The starting design was a 64-residue minibinder that lay with its strands and loops against the ribosome maturation factor RimM from Bacteroidota.

Target sequence: MENNFTTVGKIGKPHGTSGAFNFSLHFEMASDELPPAFYVNSAKDILPYFPMEVNFKNDTSGFMFFEGIETKEQSAALANASLMIKEADFDKYFIREEEENFDGFEVEDKVLGNLGKVIETTDNTVQTVLSILVNGKEVMFPLVDAFVIKVDYTNQKLFLNLPEGLIEAYTQHNEERDED

Starting binder sequence: RRIETYTREELDALATVLSRLPIPGEDIYWVVVEFPDGRRTGFLDYPDPADMPFPGKYAVPRIP

Here is the predicted structure of the unmutated complex.
């Protein structure tokens, strides 16, 4: 059974005296969920470490604590090591650079006709969600097989069959309050 | 592009469900919610907890 690790970032210098260390990531995170373990190659052994507290300074860097790493000397021993995760877990926690992007594709619905262009794609292999604007309202829907008639990559067009009521769920303005 | 995760309790406290649309051929739903500031977003609702991508949490696209 093959156990493949992939590098997602790097451990920097100690941060403070209580075991925190600076870190950087090579990829944006897919969600606010951190991997339950990072694997670190230390003295030719790959060992699991468990993040406890993470403090981001920007989207891809900050400082964090590992469980059991409680002194500056301990964190310094990890400096410059690669942060790794199991390859099978990559797409759950991080975004690949080659993820499909439908931004700018024209959307044609079977019933509703032209709905404009995709303004944002959210794709991390956990889910693909597209956004369009309808009358100034952002409408989001998952890109699932049941909604897709055809994808025309050459003309950058999505032919969809969106369920009844989906657009209305976003475009109705305070309908519950207005009805009272 | 980020997904935010919420427990069921957190979502129930933070957002109002506006619709729950079945995905044809799947035992899952697309749920649209509204947050107190009026912003609307959607997420996949899995009746079988074993199908959830993050145990005990709903994966919600970042509110625009």
């Amino acid at each position: 059974m093959e156990n493949n690790f992939t590098t997602v970032g790097k451990i920097g210098k100690p941060h403070g005296t209580s075991g925190a260390f600076n870190f950087s990531l090579h990829f944006e995170m897919a969600s606010d969920e951190l991997p339950p373990a990072f694997y670190v190659n230390s003295a030719k052994d790959i060992l699991p470490y468990f993040p406890m507290e993470v403090n981001f300074k920007n989207d891809t860097s900050g400082f964090m604590f590992f469980e059991g790493i409680e002194t500056k000397e301990q964190s310094a021993a990890l400096a410059n090591a690669s942060l790794m995760i199991k390859e099978a877990d990559f797409d759950k926690y991080f975004i690949r650079e080659e993820e499909e992007n439908f931004d700018g594709f024209e959307v044609e619905d079977k019933v509703l006709g032209n709905l404009g262009k995709v303004i944002e794609t959210t794709d991390n292999t956990v889910q693909t969600v597209l956004s369009i604007l309808v009358n100034g309202k952002e409408v989001m829907f998952p890109l699932v097989d049941a909604f897709v008639i055809k994808v025309d990559y050459t003309n950058q067009k999505l032919f969809l069959n969106l369920p009844e009521g989906l657009i209305e769920a976003y475009t109705q303005h305070n309908e519950e309050r207005d009805e009272d | 592009r980020r997904i935010e995760t919420y427990t069921r309790e957190e979502l129930d406290a933070l957002a109002t469900v506006l619709s729950r649309l079945p995905i044809p051929g799947e035992d899952i739903y697309w749920v649209v919610v509204e947050f107190p500031d009026g912003r609307r977003t959607g997420f996949l609702d899995y009746p079988d907890p074993a199908d959830m991508p993050f145990p005990g949490k709903y994966a919600v696209p970042r509110i625009p």

The binder's Trp30 sat among the target's Val129, Met140, Phe141 and Pro142, while its Leu21, Val32 and Arg40 met the helical stretch from Leu166 to Tyr170. Its first strand ran beside target Ala30 and Asp32. Residues numbered above 64 always belong to the target, and lower numbers are the binder's unless stated otherwise. All structures and binding effects described here were computed estimates that would need confirming by experiment.

The first step was D27N/V32R. Asp27 had no steady partner, and Val32 rested on the target's Ala169 and Tyr170. The pair came out behind in the prediction. Arg32 hydrogen-bonded to Tyr170 and the Ala169 backbone, but Arg40 lost its own backbone bonds to those residues, so the new arginine may simply have competed with the existing one.

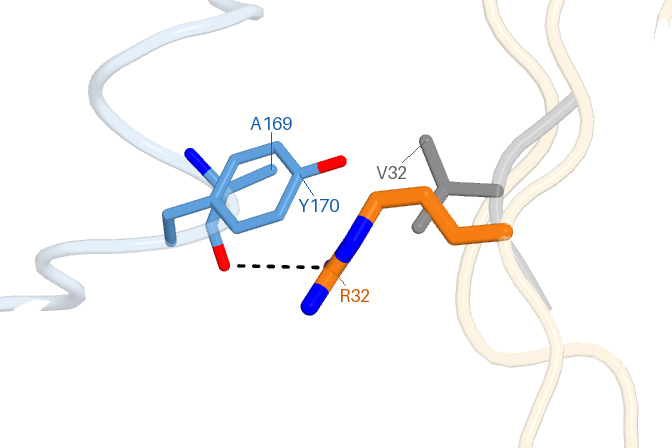
V32R beside target Ala169 and Tyr170, with the old side chain gray, the new one orange and target residues blue. Dashes in these pictures mark polar contacts in a single prediction; the description keeps to bonds found in a majority of the models.

A59Y enlarged an alanine whose backbone hydrogen-bonded to the target's Gln127. Predicted affinity increased, and the edit was kept. The backbone bond survived, but the pose shifted: Ile3 reached Asn124, and the first strand gave up its hydrogen bonds to target Ala30 and Asp32. The ring may have favored a better seating against the loop carrying Gln127, though the contacts did not establish this.

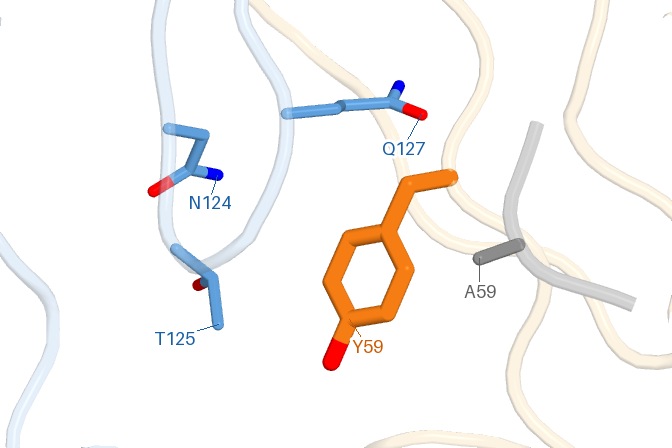
A59Y with target Asn124, Thr125 and Gln127.

P64Y replaced the terminal proline, which made no lasting contact. It was predicted to be tolerated, with essentially no change, and was not retained. The tyrosine found no steady partner either.

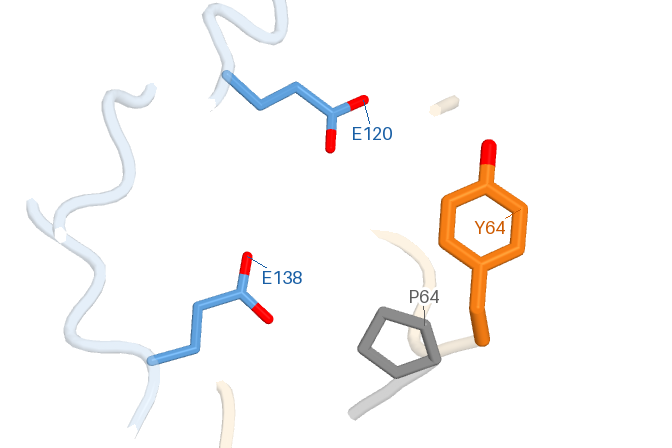
P64Y with target Glu120 and Glu138.

Next came I3M/E34N. Ile3 lay against the target's Thr122 and Asn124, while Glu34 only grazed Asn174. This design ranked better and became the best design so far. Met3 touched Thr122, Gln127 and Val129, Asn34 had no stable contact, and the Thr41 backbone gained a hydrogen bond to Tyr170. Methionine's flexible reach toward Val129 was a plausible benefit, but the edits were not tested separately.

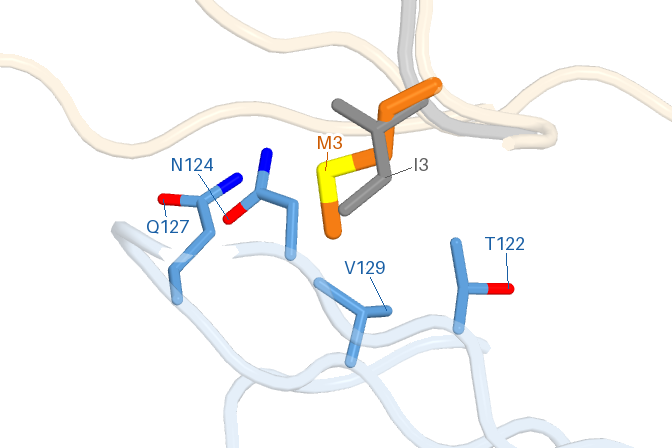
I3M with target Thr122, Asn124, Gln127 and Val129, the earlier binder overlaid on the new pose.

D27N/N34E changed two residues with no steady hold on the target, restoring the original glutamate at 34. The result came out ahead in the prediction and was carried forward, so the best design so far held I3M/D27N/A59Y. Neither new side chain engaged the target, although Tyr46 gained a hydrogen bond to Gln127. Direct contacts at the edited positions did not explain the improvement.

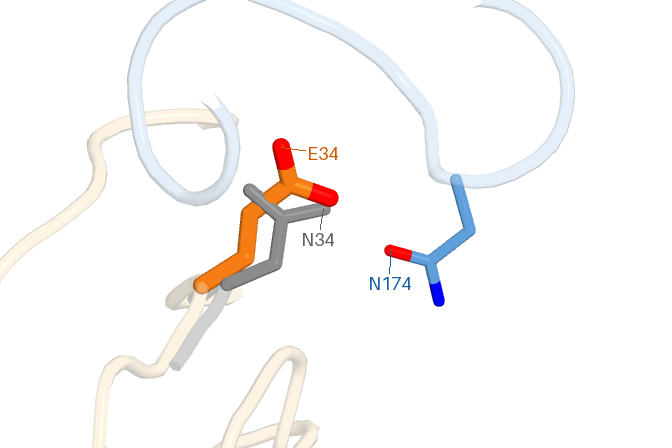
N34E with target Asn174.

L21D put a carboxylate in place of a leucine that nestled against the target's Pro163, Gly165 and Leu166. Predicted affinity decreased sharply. Asp21 made no steady contact, the pose moved, and Arg2 took over the salt bridge to Glu120 from Arg1. A short, charged side chain is costly to strip of water and probably could not replace leucine on this nonpolar patch.

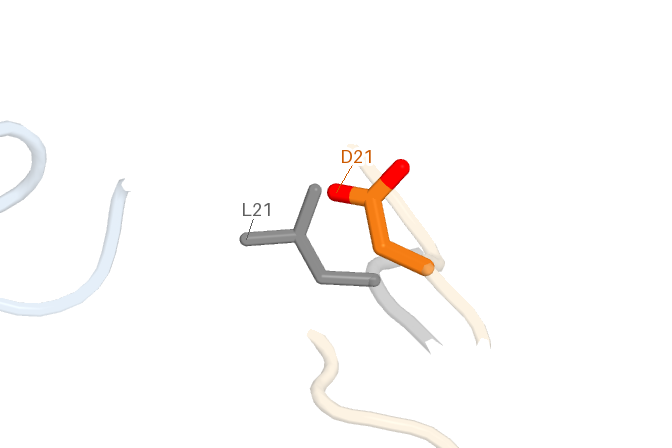
L21D, the earlier binder overlaid on the new pose, with no target residue near enough to draw.

M3Y/T41Y introduced two aromatic rings. Met3 had spanned the target's Thr122, Asn124, Gln127 and Val129, while Thr41 touched Met140 and bonded through its backbone to Tyr170. By the model, the variant was far less likely to bind. No reliable pose emerged, so crowding at either site remained only a guess.

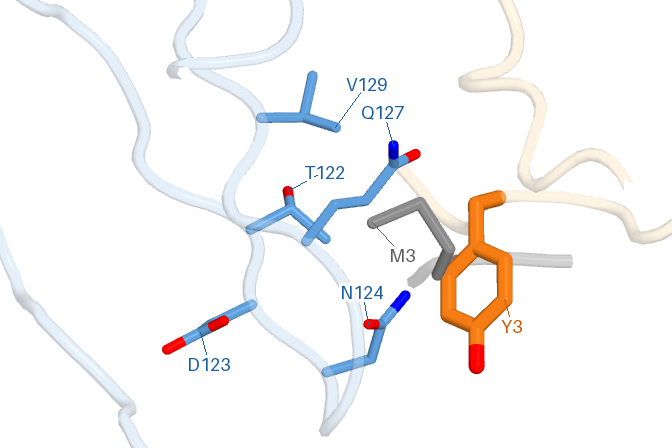
M3Y with target Thr122, Asp123, Asn124, Gln127 and Val129.

In R2E/L44R, the outgoing arginine merely brushed the target's Thr122, and the leucine lay on Gln127 and Pro142. The design ranked far worse. Glu2 stayed peripheral, while Arg44 hydrogen-bonded to Gln127 but left Pro142. The Tyr46 bond to Gln127, the Thr41 bond to Tyr170 and the Ile23 contact with Val144 also disappeared. Lost nonpolar packing may have been responsible, as may the added negative charge near the target's acidic strand.

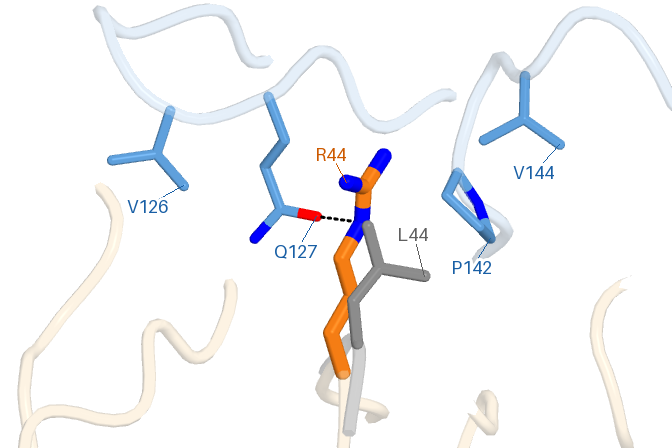
L44R with target Val126, Gln127, Pro142 and Val144.

L21Y/L44F made aromatic both the leucine on the target's Pro163, Gly165 and Leu166 and the one on Gln127 and Pro142. This was predicted to be severely damaging. Yet both rings kept the old partners and added more: Tyr21 reached Ala169 and hydrogen-bonded to the Gly165 backbone, and Phe44 reached Val144. Elsewhere, Met3 left Asn124, Tyr59 left Val126, and Thr41 lost its bond to Tyr170. The extra bulk may have gained local contact at the expense of the overall fit.

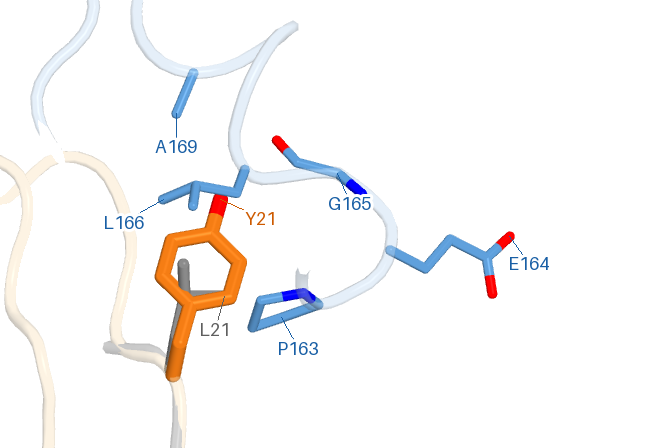
L21Y with target Pro163 through Leu166 and Ala169, the earlier binder overlaid on the new pose.

V32W/F54L enlarged the valine on the target's Ala169 and Tyr170 and shrank the phenylalanine on Val126. The pair came out far behind in the prediction. The model could not place the binder with confidence, leaving it unclear whether the added bulk or the missing ring mattered more.

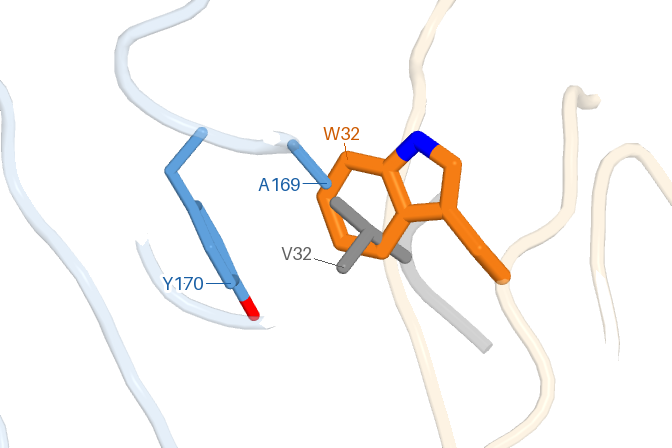
V32W with target Ala169 and Tyr170.

The following step, V32Y, changed only that valine beside Ala169 and Tyr170. Predicted affinity decreased. Tyr32 kept the same partners, but Leu21 slipped off Gly165, and Arg1 lost its salt bridge to Glu138 and its backbone bond to Glu120. Together with the arginine and tryptophan variants, this suggested that a large side chain here disturbed how the binder sat against the target helix.

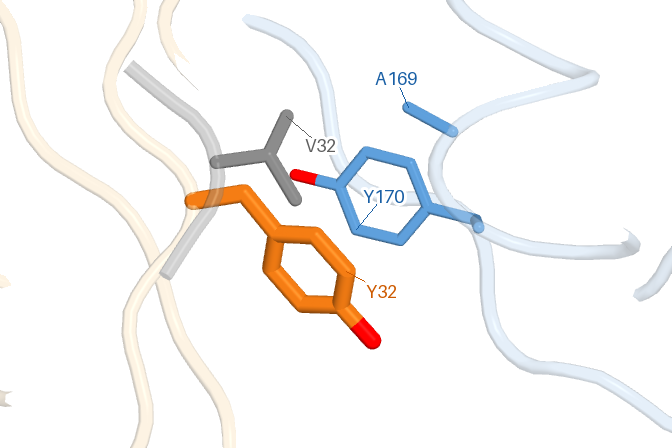
V32Y with target Ala169 and Tyr170.

L18I/S19N altered two residues at the rim, both skimming the target's Ala169, with Leu18 also near Asn174. The variant ranked worse. Ile18 settled on Ala169 and Asn19 remained marginal, while Arg40 and Thr41 lost their backbone-mediated hydrogen bonds with Tyr170. The added packing apparently did not make up for that loss.

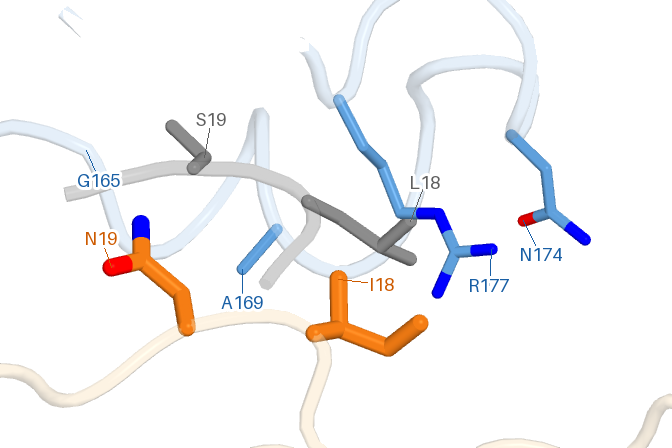
L18I/S19N with target Gly165, Ala169, Asn174 and Arg177.

R1K/L18F combined another edit of that rim leucine with replacement of Arg1, which formed salt bridges with the target's Glu120 and Glu138. The model judged this design much less likely to bind. Lys1 kept the backbone bond to Glu120 but no salt bridge, and Phe18 lay on Ala169 and Gln172. Contacts from Met3, Ile23 and Thr41 were also lost. Arginine's broad guanidinium group may span the glutamates better than lysine's amine, although the phenylalanine could have contributed to the decline.

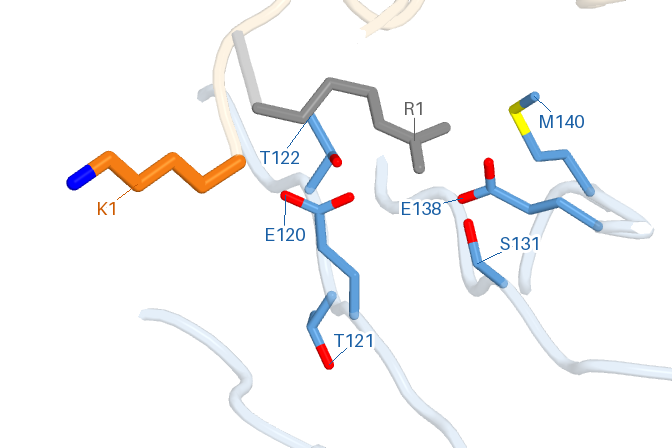
R1K with target Glu120, Thr122, Ser131, Glu138 and Met140.

R1K/M3N edited the same glutamate-bound arginine along with the methionine that stretched from the target's Thr122 to Val129. Predicted affinity decreased steeply. Lys1 had no steady partner, and Asn3 only skimmed Thr122, Asn124 and Gln127, falling short of Val129. Leu44 and Tyr46 also let go of Gln127. The binder's N-terminal end had probably lost both its charged and its nonpolar grip.

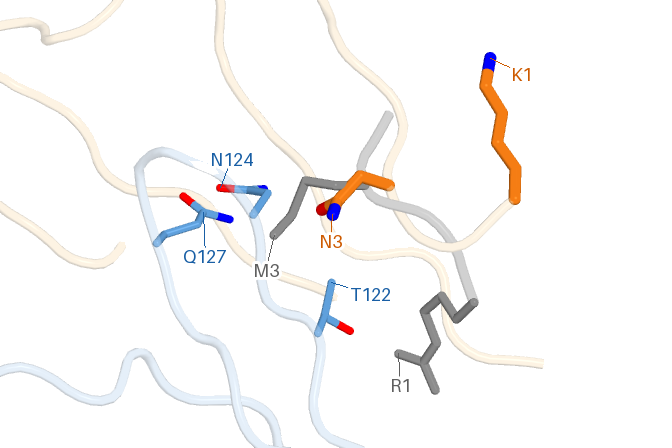
R1K/M3N with target Thr122, Asn124 and Gln127, the earlier binder overlaid on the new pose.

L21P/F54R replaced the leucine on the target's Pro163, Gly165 and Leu166 and the phenylalanine on Val126. It ranked far worse than the best design so far. Pro21 held Pro163 and Leu166 but not Gly165, and Arg54 left Val126 for Ile95 and the backbone of target Met29 and Ala30. Proline, which lacks a backbone NH, may have distorted its strand, and the arginine's new bonds may have been a poor trade for aromatic packing.

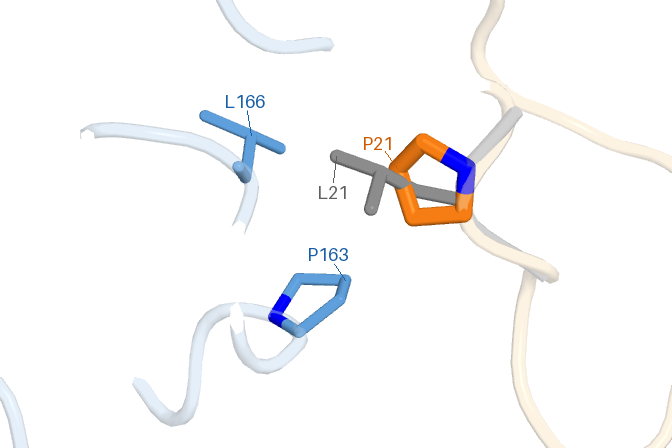
L21P with target Pro163 and Leu166, the earlier binder overlaid on the new pose.

M3I/L21E returned the residue over the target's Thr122 and Val129 to isoleucine and put a charge on the position facing Pro163 and Leu166. The combination was predicted to be very damaging, and it yielded no dependable pose. Since earlier designs had accommodated Ile3, and aspartate alone at 21 had fared badly, the glutamate was the likelier cause.

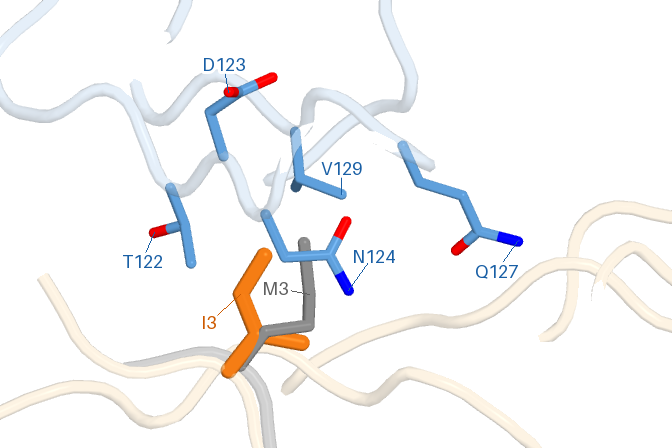
M3I with target Thr122, Asp123, Asn124, Gln127 and Val129, the variant overlaid on the earlier design's pose.

W30F/Y59T made two aromatic residues smaller. Trp30 covered the target's Val129 and Met140 through Pro142, hydrogen-bonding to Tyr170 and the Met140 backbone, while Tyr59 by now leaned on Val126 and Gln127. The design came out far behind in the prediction. Phe30 touched Phe141, Pro142 and Leu166 but lost Val129, Met140 and the hydrogen bonds, and Thr59 only grazed its loop. Both the missing indole and the reduced cover of the loop probably mattered, though their shares could not be separated.

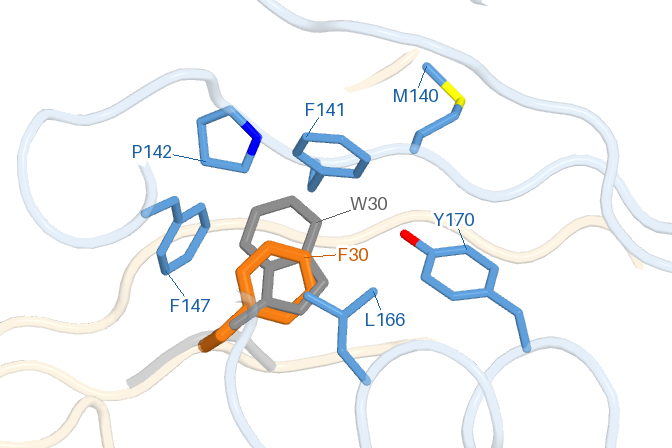
W30F with target Met140, Phe141, Pro142, Phe147, Leu166 and Tyr170, the earlier binder overlaid on the new pose.

R1D/R40Q removed the arginine paired with the target's Glu120 and Glu138 and the one bonded to the backbone of Ala169 and Tyr170. By the model, this variant was less likely to bind. Asp1 brought a like charge close to Glu120, and Gln40 touched Tyr170 and Asn174 without those backbone bonds. Repulsion and lost hydrogen bonding were both plausible causes.

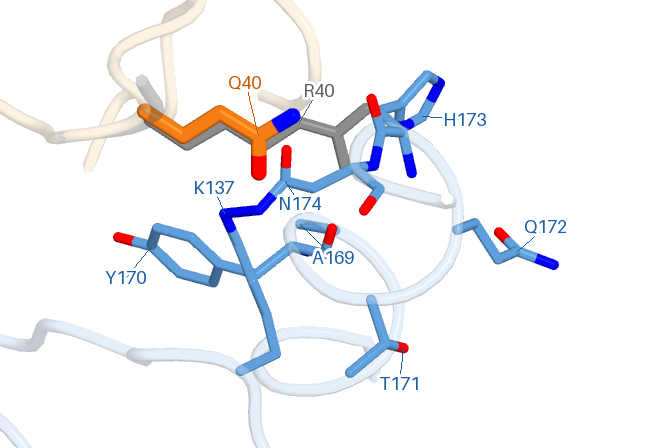
R40Q with target Lys137 and Ala169 through Asn174.

The best design overall was the one from the fifth step, carrying I3M/D27N/A59Y. It ranked far better than the start and had a confidently predicted interface.

Final binder sequence: RRMETYTREELDALATVLSRLPIPGENIYWVVVEFPDGRRTGFLDYPDPADMPFPGKYYVPRIP

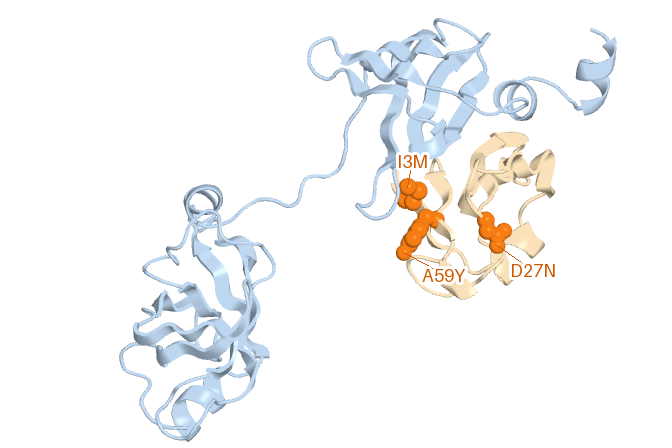
The final complex, target pale blue and binder pale orange, with side chains that differ from the start as orange spheres.

The predictions favored a closely fitted nonpolar center with polar anchors around it. Trp30 supplied a large ring and a hydrogen-bond donor at the target's Met140 to Pro142, flanked by Leu44 on Pro142 and Ile23 on Val144 and Phe147. Toward the target helix, single edits gave the clearest guidance, favoring leucine at 21 against Pro163 and Leu166 and a compact valine at 32 against Ala169 and Tyr170. On the other side, the preferred design placed a flexible methionine at 3, reaching Val129, and aromatic rings at 54 and 59 on the Val126 loop. Arginines served as anchors, at 1 for Glu120 and Glu138 and at 40 for the backbone of Ala169 and Tyr170, although several of these preferences rested on paired edits.

The predictions argued against negative charge at 21 or beside Glu120, against lysine as a stand-in for Arg1, and against extra bulk at 21, 32 or 44. New local contacts were seldom favored when they came at the cost of established ones elsewhere on the interface.